The target is a DUF1018 domain-containing protein from Bacteroidota.

Target sequence: MENNKQGIDIVNEVLEACIMAYPVSSFIISLYKQYISRGSLSRKQLQGLYGKASKIEDLPPGKLAALEALIHRMPTRIKSEKPAPKPMFEKDETTGTLIQAILAKFPQHKQVLFIKNKFDNNEKLSPAELADLKRFAKLILK

Starting minibinder: SGEERAEDAATDAELAGLSPAERIRFLRSVGRAYLKLKRRLAKRAKSLADLDRLLAATPEFRRLRRRFHRGMRAVQQ

This is the structural model for those sequences.
Amino acid sequence: MENNKQGIDIVNEVLEACIMAYPVSSFIISLYKQYISRGSLSRKQLQGLYGKASKIEDLPPGKLAALEALIHRMPTRIKSEKPAPKPMFEKDETTGTLIQAILAKFPQHKQVLFIKNKFDNNEKLSPAELADLKRFAKLILK
Amino acid sequence: SGEERAEDAATDAELAGLSPAERIRFLRSVGRAYLKLKRRLAKRAKSLADLDRLLAATPEFRRLRRRFHRGMRAVQQ
């Protein structure tokens, strides 16, 4: 998915600008660490980022507008109505769902517990770990 | 590499000798250089994947990225 016209990741761009403007903000640093680790932020986190970024005097307004457009395209929590679409998940929420489903059936699964610990600490899962998780889900959750 | 480890140790030693205010100035100075270089390389890239490859292949960018991230940690301490 293209984040902007020049192949630049708009979320990363805004995060780095916010680090420069708010170098001691534990909120901004936490968002940056999560983004580097997982490749995504939640809609609520992006809204918080937008709020901090909107106060940066020299941030190009086009970057702020691009971030706002990104937030607007993200799924929101669906009210209790007849469900036409299912709630959309961020990438990390889907991974968390698989981890919990596997552990519900095999709560002592050592490999999935290891992956859960990394996921809960916002550590990036390796391609091998992601492949293993998907294999376990396929075998266990049928 | 051994060279990168030596550079990182030198960066950590530099940061350890700085006051909190000086660490913020370090972070901002390194951050400006890091973002400026990233922007210049982005103008040359043909895609997001090409940019990732170009950034990874540029030793000055990798060095600035490590310094920027170590500055971030030092400001938090």

All structures here are generated by a model, and all effects on binding are predicted from them rather than measured.

## Variant 1: position 76

Q76->M replaces a glutamine in the binder's fourth helix that rests against target I29. The variant ranks far worse than the start, and the model cannot place it reliably. Methionine might seem a good partner for isoleucine, but this position near the chain's end may need a polar tip.

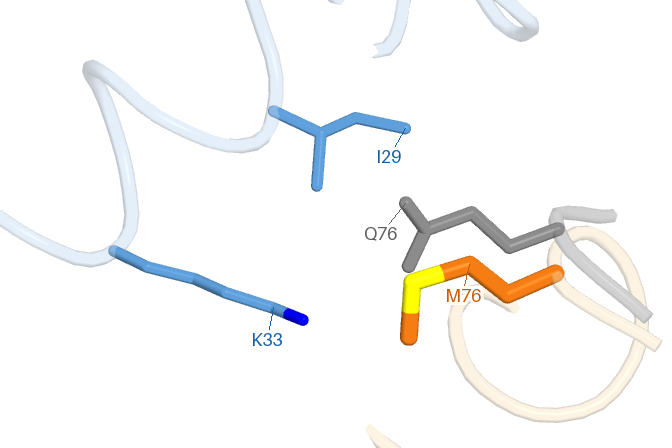
Q76->M laid onto the starting pose, with the old side chain gray, the new one orange and target I29 and K33 blue. Throughout, dashed lines are the polar contacts of just the one model drawn; only those that persist from model to model count as bonds in the text.

## Variant 2: positions 24, 48 and 72

In I24->V + L48->P + M72->I, the old isoleucine touches target P23, the leucine target G7, and the methionine target I19 and Y32. The combination ranks far better and becomes the best design so far.

All three positions keep their partners, and binder I72 adds target I29. Binder H69 now reaches target I36 and binder Q76 hydrogen-bonds to target K33, while binder R28 and K38 each lose a hydrogen bond. A branched isoleucine may fit the hydrophobic patch more snugly than methionine, but this comparison cannot divide the credit.

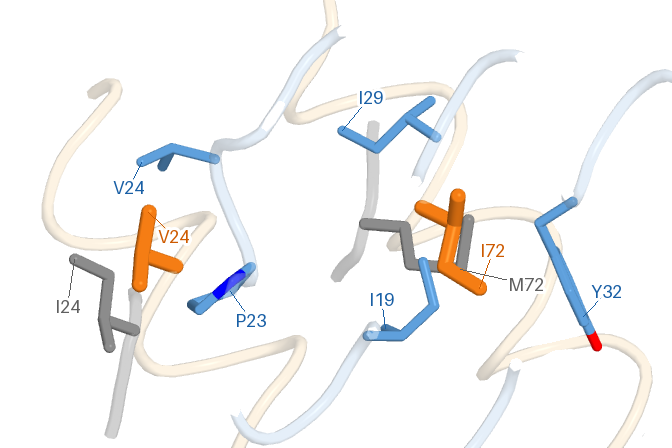
M72->I and I24->V with target I19, P23, V24, I29 and Y32.

## Variant 3: position 35

L35->F enlarges a leucine in the binder's second helix that lies against target E16 and M20. It ranks far worse than the best design so far, with no dependable bound arrangement. The space probably accommodates leucine but not a rigid aromatic ring.

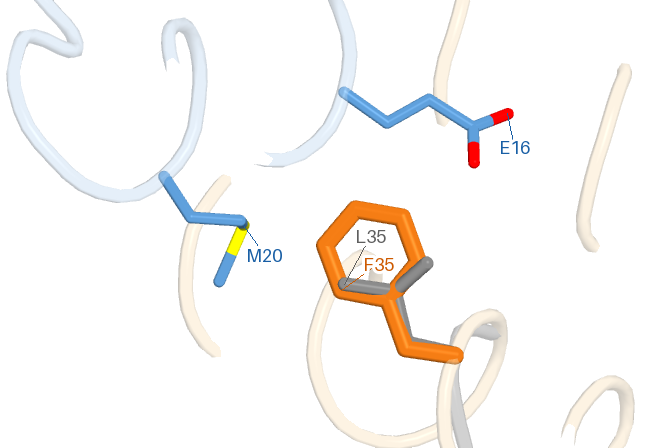
L35->F laid onto the earlier pose, beside target E16 and M20.

## Variant 4: position 27

Binder L27, also in the second helix, contacts target P23. With L27->H, the design ranks worse. The histidine touches target I19 and P23 and hydrogen-bonds to the I19 backbone. Binder F68 gains target M20, but binder V24 loses target P23. The new bond may not repay the cost of removing water from a polar ring in nonpolar surroundings.

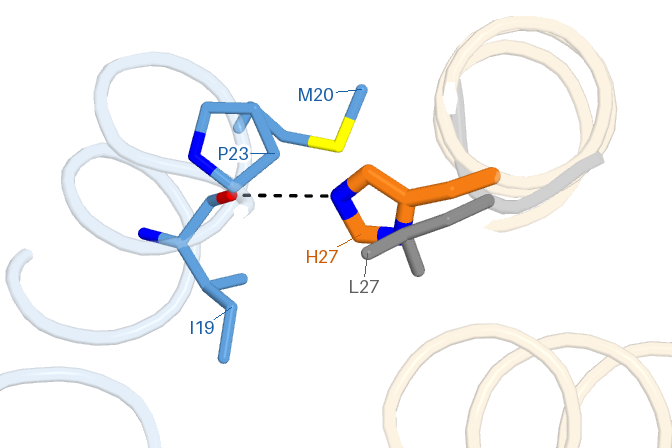
L27->H with target I19, M20 and P23.

## Variant 5: position 69

H69->R changes a fourth-helix histidine that hydrogen-bonds to target Y32 and leans on both Y32 and I36. This variant ranks better and is carried forward. Arginine makes the same contacts, so they do not explain the gain, though its flexibility may allow a better hydrogen-bond geometry.

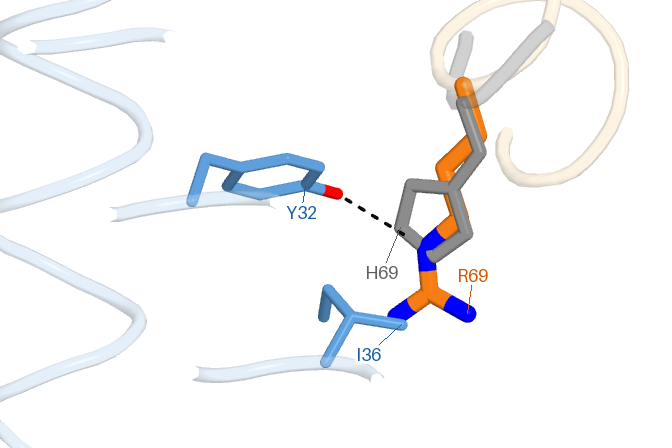
H69->R with target Y32 and I36.

## Variant 6: positions 28, 32 and 35

R28->Y + R32->F + L35->F puts three aromatic rings on the second helix. In the best design so far, binder R28 hydrogen-bonds to the backbone of target M20 and touches target P23. Binder R32 grazes target M20, and binder L35 meets target E16 and M20.

The result ranks far worse, and its placement is uncertain. L35->F is very damaging alone in variant 3 and could account for this, so the other two mutations cannot be judged.

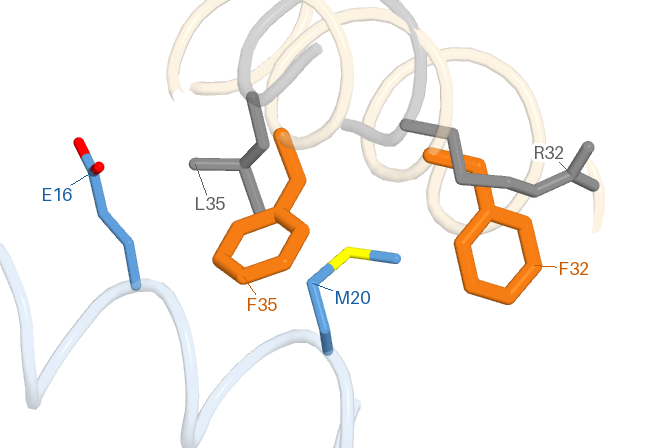
L35->F and R32->F with target E16 and M20.

## Variant 7: positions 27, 38 and 69

The mutations are L27->F + K38->E + R69->K. Binder L27 touches target P23, while binder K38 touches target I8 and forms salt bridges with target E13 and E16. Binder R69 bonds to target Y32 and lies against Y32 and I36.

Together they rank far worse, and the model finds no convincing complex. Reversing a charge beside two glutamates is the likeliest cause, although the larger ring at 27 and the shorter side chain at 69 may contribute.

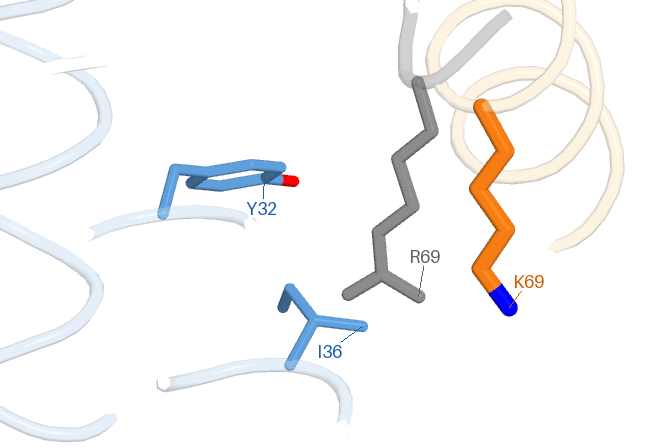
R69->K laid onto the earlier pose, with target Y32 and I36.

## Variant 8: positions 34, 52 and 76

Y34->R + D52->Y + Q76->M spans three helices. Binder Y34 rests on target E16 and hydrogen-bonds to it, and binder D52 just brushes target G7. Binder Q76 contacts target I29 and bonds to target K33.

This set ranks far worse and yields no trustworthy pose. Q76->M is a suspect, since it does badly alone in variant 1 and cannot replace the amide's bond to lysine. The effects of the other two are unresolved.

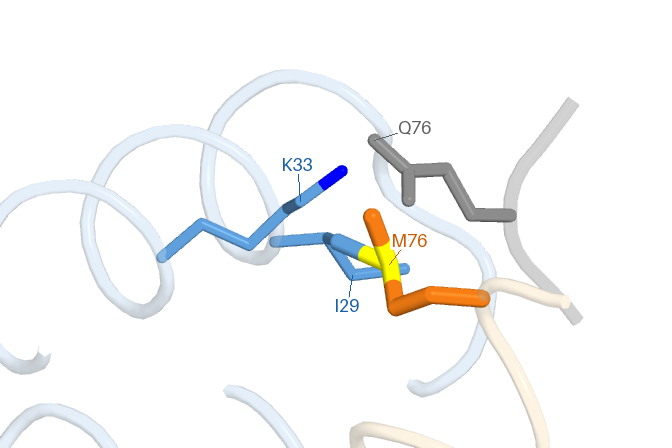
Q76->M with target I29 and K33.

## Variant 9: position 24

V24->I restores the starting residue where the binder's valine touches target P23. The reversal ranks worse. Isoleucine keeps that contact and adds the target's own V24, but binder L27 loses target P23. The extra carbon may displace neighboring packing, which suggests that valine contributes to the gain in variant 2.

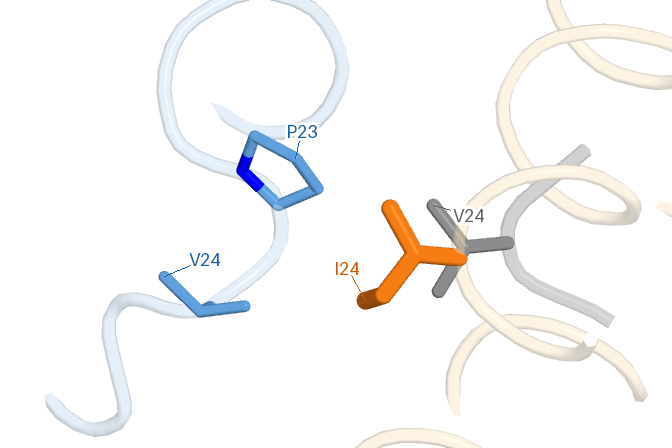
Binder V24->I with target P23 and V24.

## Variant 10: position 38

K38->E alone changes the lysine that touches target I8 and pairs with target E13 and E16. The design ranks far worse, and no reliable docking emerges. Glutamate presumably turns attraction to this acidic patch into repulsion. This mutation could by itself explain variant 7.

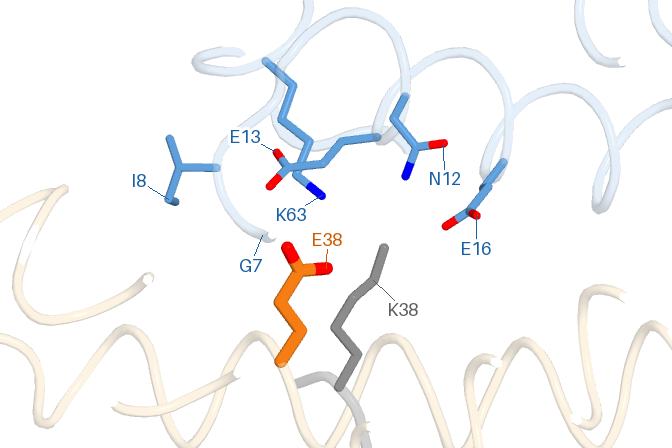
K38->E with target G7, I8, N12, E13, E16 and K63.

## Variant 11: positions 52, 55 and 68

In D52->L + L55->I + F68->Y, the two third-helix residues have only glancing contact with target G7 and I8, respectively. Binder F68, in the fourth helix, sits against target I19.

The variant ranks far worse. Neither new third-helix residue holds a steady contact, binder Y68 meets target E16 instead of I19, and binder L27 loses target P23. The added hydroxyl may draw the ring out of its nonpolar site, though its effect is not isolated.

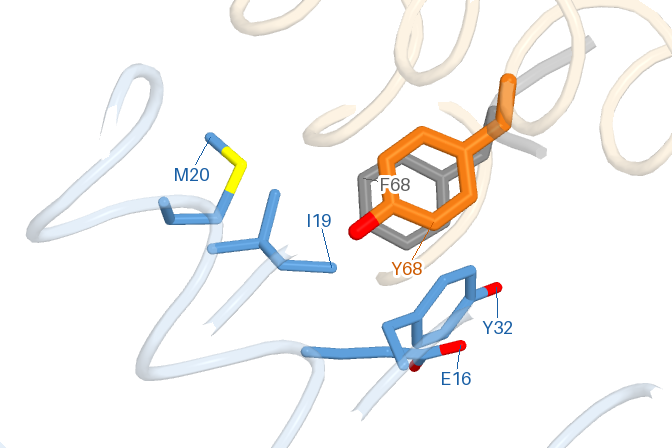
F68->Y with target E16, I19, M20 and Y32.

## Variant 12: position 68

F68->K exchanges the ring on target I19 for a flexible, positively charged chain. It ranks far worse, leaving the model unsure where the binder sits. Although target E16 is nearby, the site appears to need nonpolar bulk more than another charge.

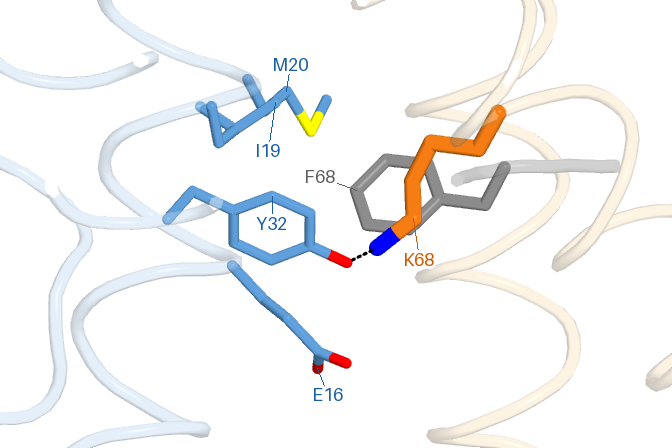
F68->K with target E16, I19, M20 and Y32.

## Variant 13: position 28

R28->L replaces the arginine that touches target P23 and hydrogen-bonds to the backbone of target M20. This ranks better and becomes the best design so far. Leucine gives up the bond and nestles against both M20 and P23. These target side chains are nonpolar, so covering them is probably worth more than a bond that comes and goes among the earlier models.

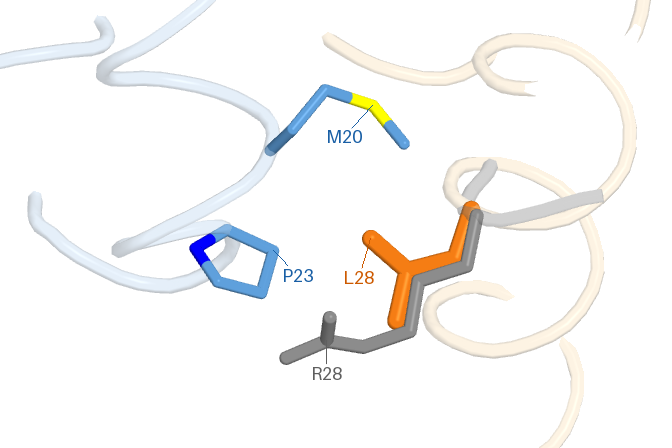
R28->L with target M20 and P23.

## Variant 14: position 72

Binder I72 contacts target I19, I29 and Y32, and I72->L keeps its size while moving its branch point. The leucine version ranks worse. The pose shifts, binder L72 touches target K33 instead, and binder L27 loses a contact with target I19. Shape seems to matter here as well as hydrophobicity.

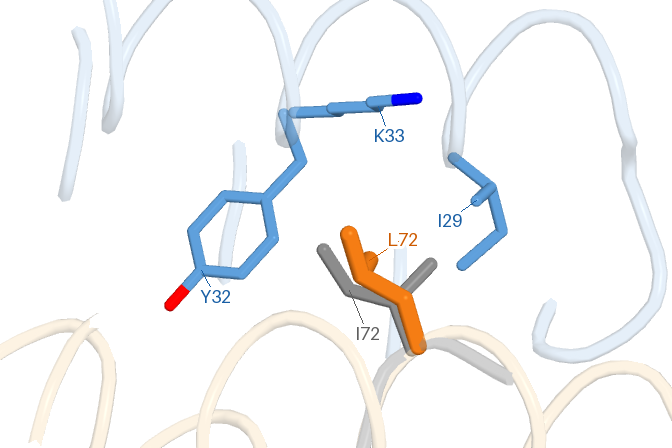
I72->L with target I29, Y32 and K33, the old binder laid onto the new pose.

## Variant 15: positions 34, 48 and 72

Y34->K + P48->T + I72->W replaces the tyrosine bonded to target E16, the proline against target G7 and I8, and the isoleucine among target I19, I29 and Y32.

The trio ranks far worse, and the binder adopts a different pose. Its K34 only skims target I36, its T48 has no lasting contact, and its W72 lies on target I29, Y32 and K33. Tryptophan may be too large for the original fit, but any of the three could contribute.

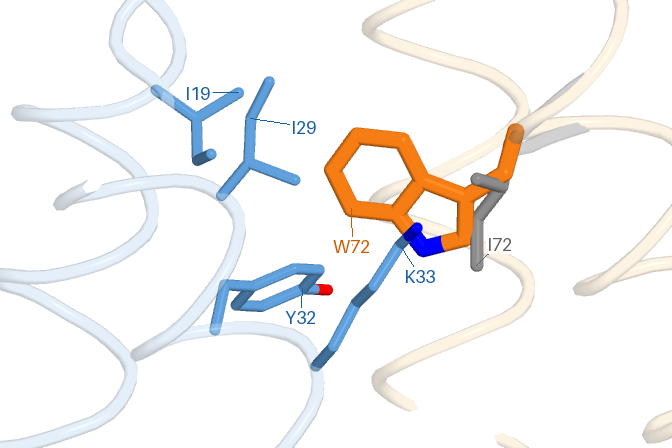
I72->W with target I19, I29, Y32 and K33, the old binder laid onto the new pose.

## Variant 16: positions 25, 69 and 73

R25->E + R69->H + R73->D removes three binder arginines. Only R69 steadily engages the target, bonding to Y32 and touching Y32 and I36.

The variant ranks about the same and is not carried forward. Binder H69 keeps its contacts with target Y32 but misses I36, binder D73 forms a salt bridge with target K33, and binder E25 has no steady partner. Since variant 5 favors arginine at 69, the new bridge may offset a loss there.

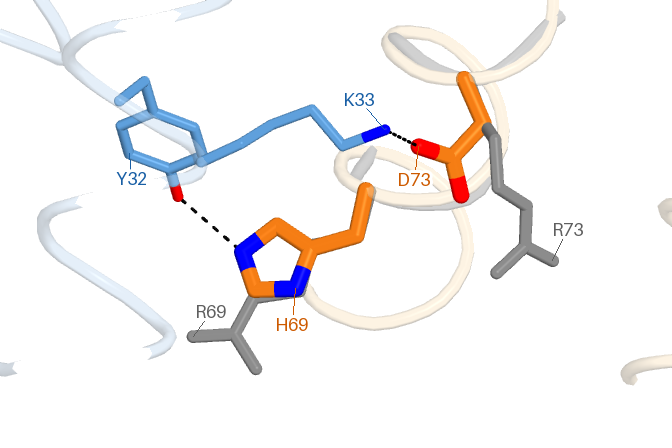
R69->H and R73->D with target Y32 and K33, the old binder laid onto the new pose.

## Variant 17: position 31

G31->A adds a methyl group to a second-helix glycine in faint contact with target M20. It ranks far worse. The binder shifts, bringing its A31 against target Y32 and I36, while its L27 leaves target P23 and its R69 loses the bond to target Y32. Glycine probably lets the helix approach closely, so a residue with little contact can still matter.

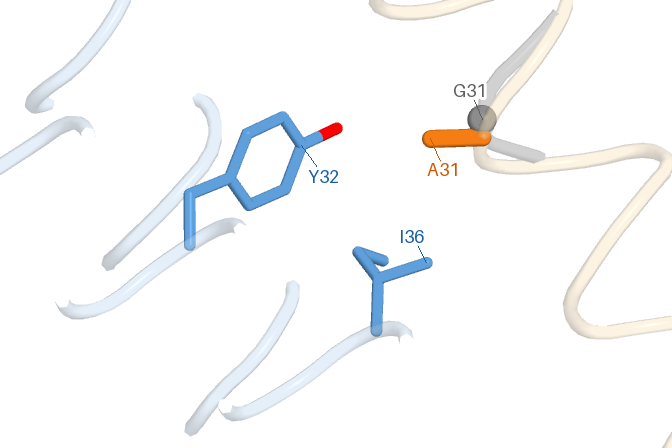
G31->A with target Y32 and I36, the old binder laid onto the new pose.

## Variant 18: position 68

F68->L substitutes a smaller nonpolar side chain for the ring against target I19. The design ranks far worse. It settles into a different pose, with binder L68 on target I36. Taken with the lysine and tyrosine variants, this suggests that the site prefers a flat, wholly nonpolar ring.

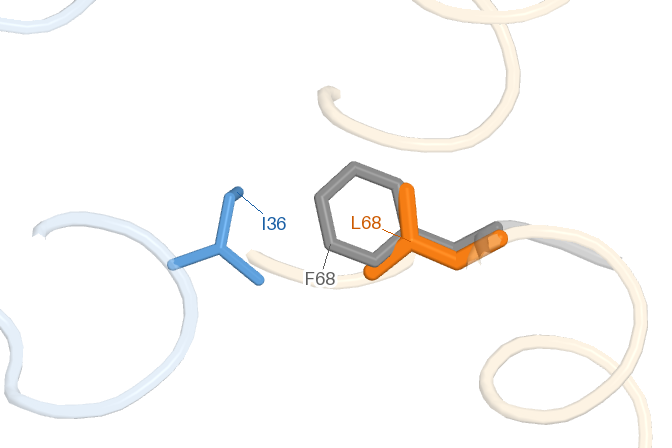
F68->L with target I36, the old binder laid onto the new pose.

## What the predictions favor

The best design overall is variant 13, which carries I24->V + R28->L + L48->P + H69->R + M72->I. It ranks far better than the start, and its interface is predicted with confidence.

Final sequence: SGEERAEDAATDAELAGLSPAERVRFLLSVGRAYLKLKRRLAKRAKSPADLDRLLAATPEFRRLRRRFRRGIRAVQQ

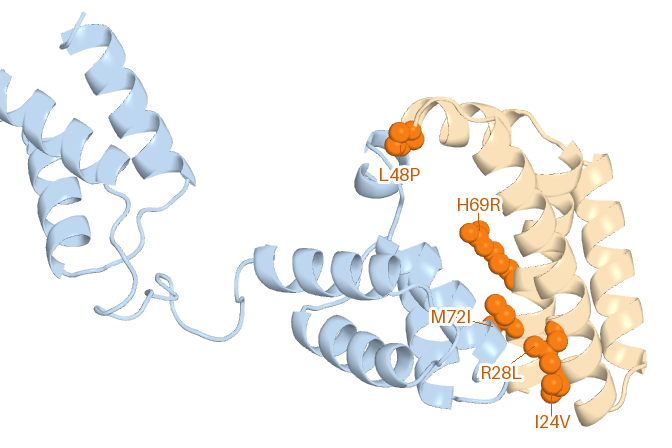
The whole final complex, with the target pale blue, the binder pale orange and side chains that differ from the start as orange spheres.

The predictions favor a binder whose second and fourth helices cover the target's nonpolar surface with closely fitted side chains. On the second helix, binder V24, L27 and L28 gather around target I19, M20 and P23, with glycine preferred at 31 and leucine at 35. On the fourth, binder F68 supplies a nonpolar ring for target I19, and binder I72 spans target I19, I29 and Y32. Binder V75 on target V24 and binder P48 on target G7 and I8 extend the interface, though neither is tested alone.

Around this core, the models favor matching polar groups. Binder K38 offers a positive charge to target E13 and E16, and binder Y34 hydrogen-bonds to target E16. Binder R69 bonds to target Y32 while reaching I36, and glutamine is preferred to methionine at binder position 76, beside target I29.

They disfavor a negative charge at binder position 38, histidine at 27, added bulk at 24, 31 or 35, and loss of the ring at 68. Even exchanging isoleucine for leucine at 72 is predicted to weaken binding, so each hydrophobic side chain needs to suit the shape of its site.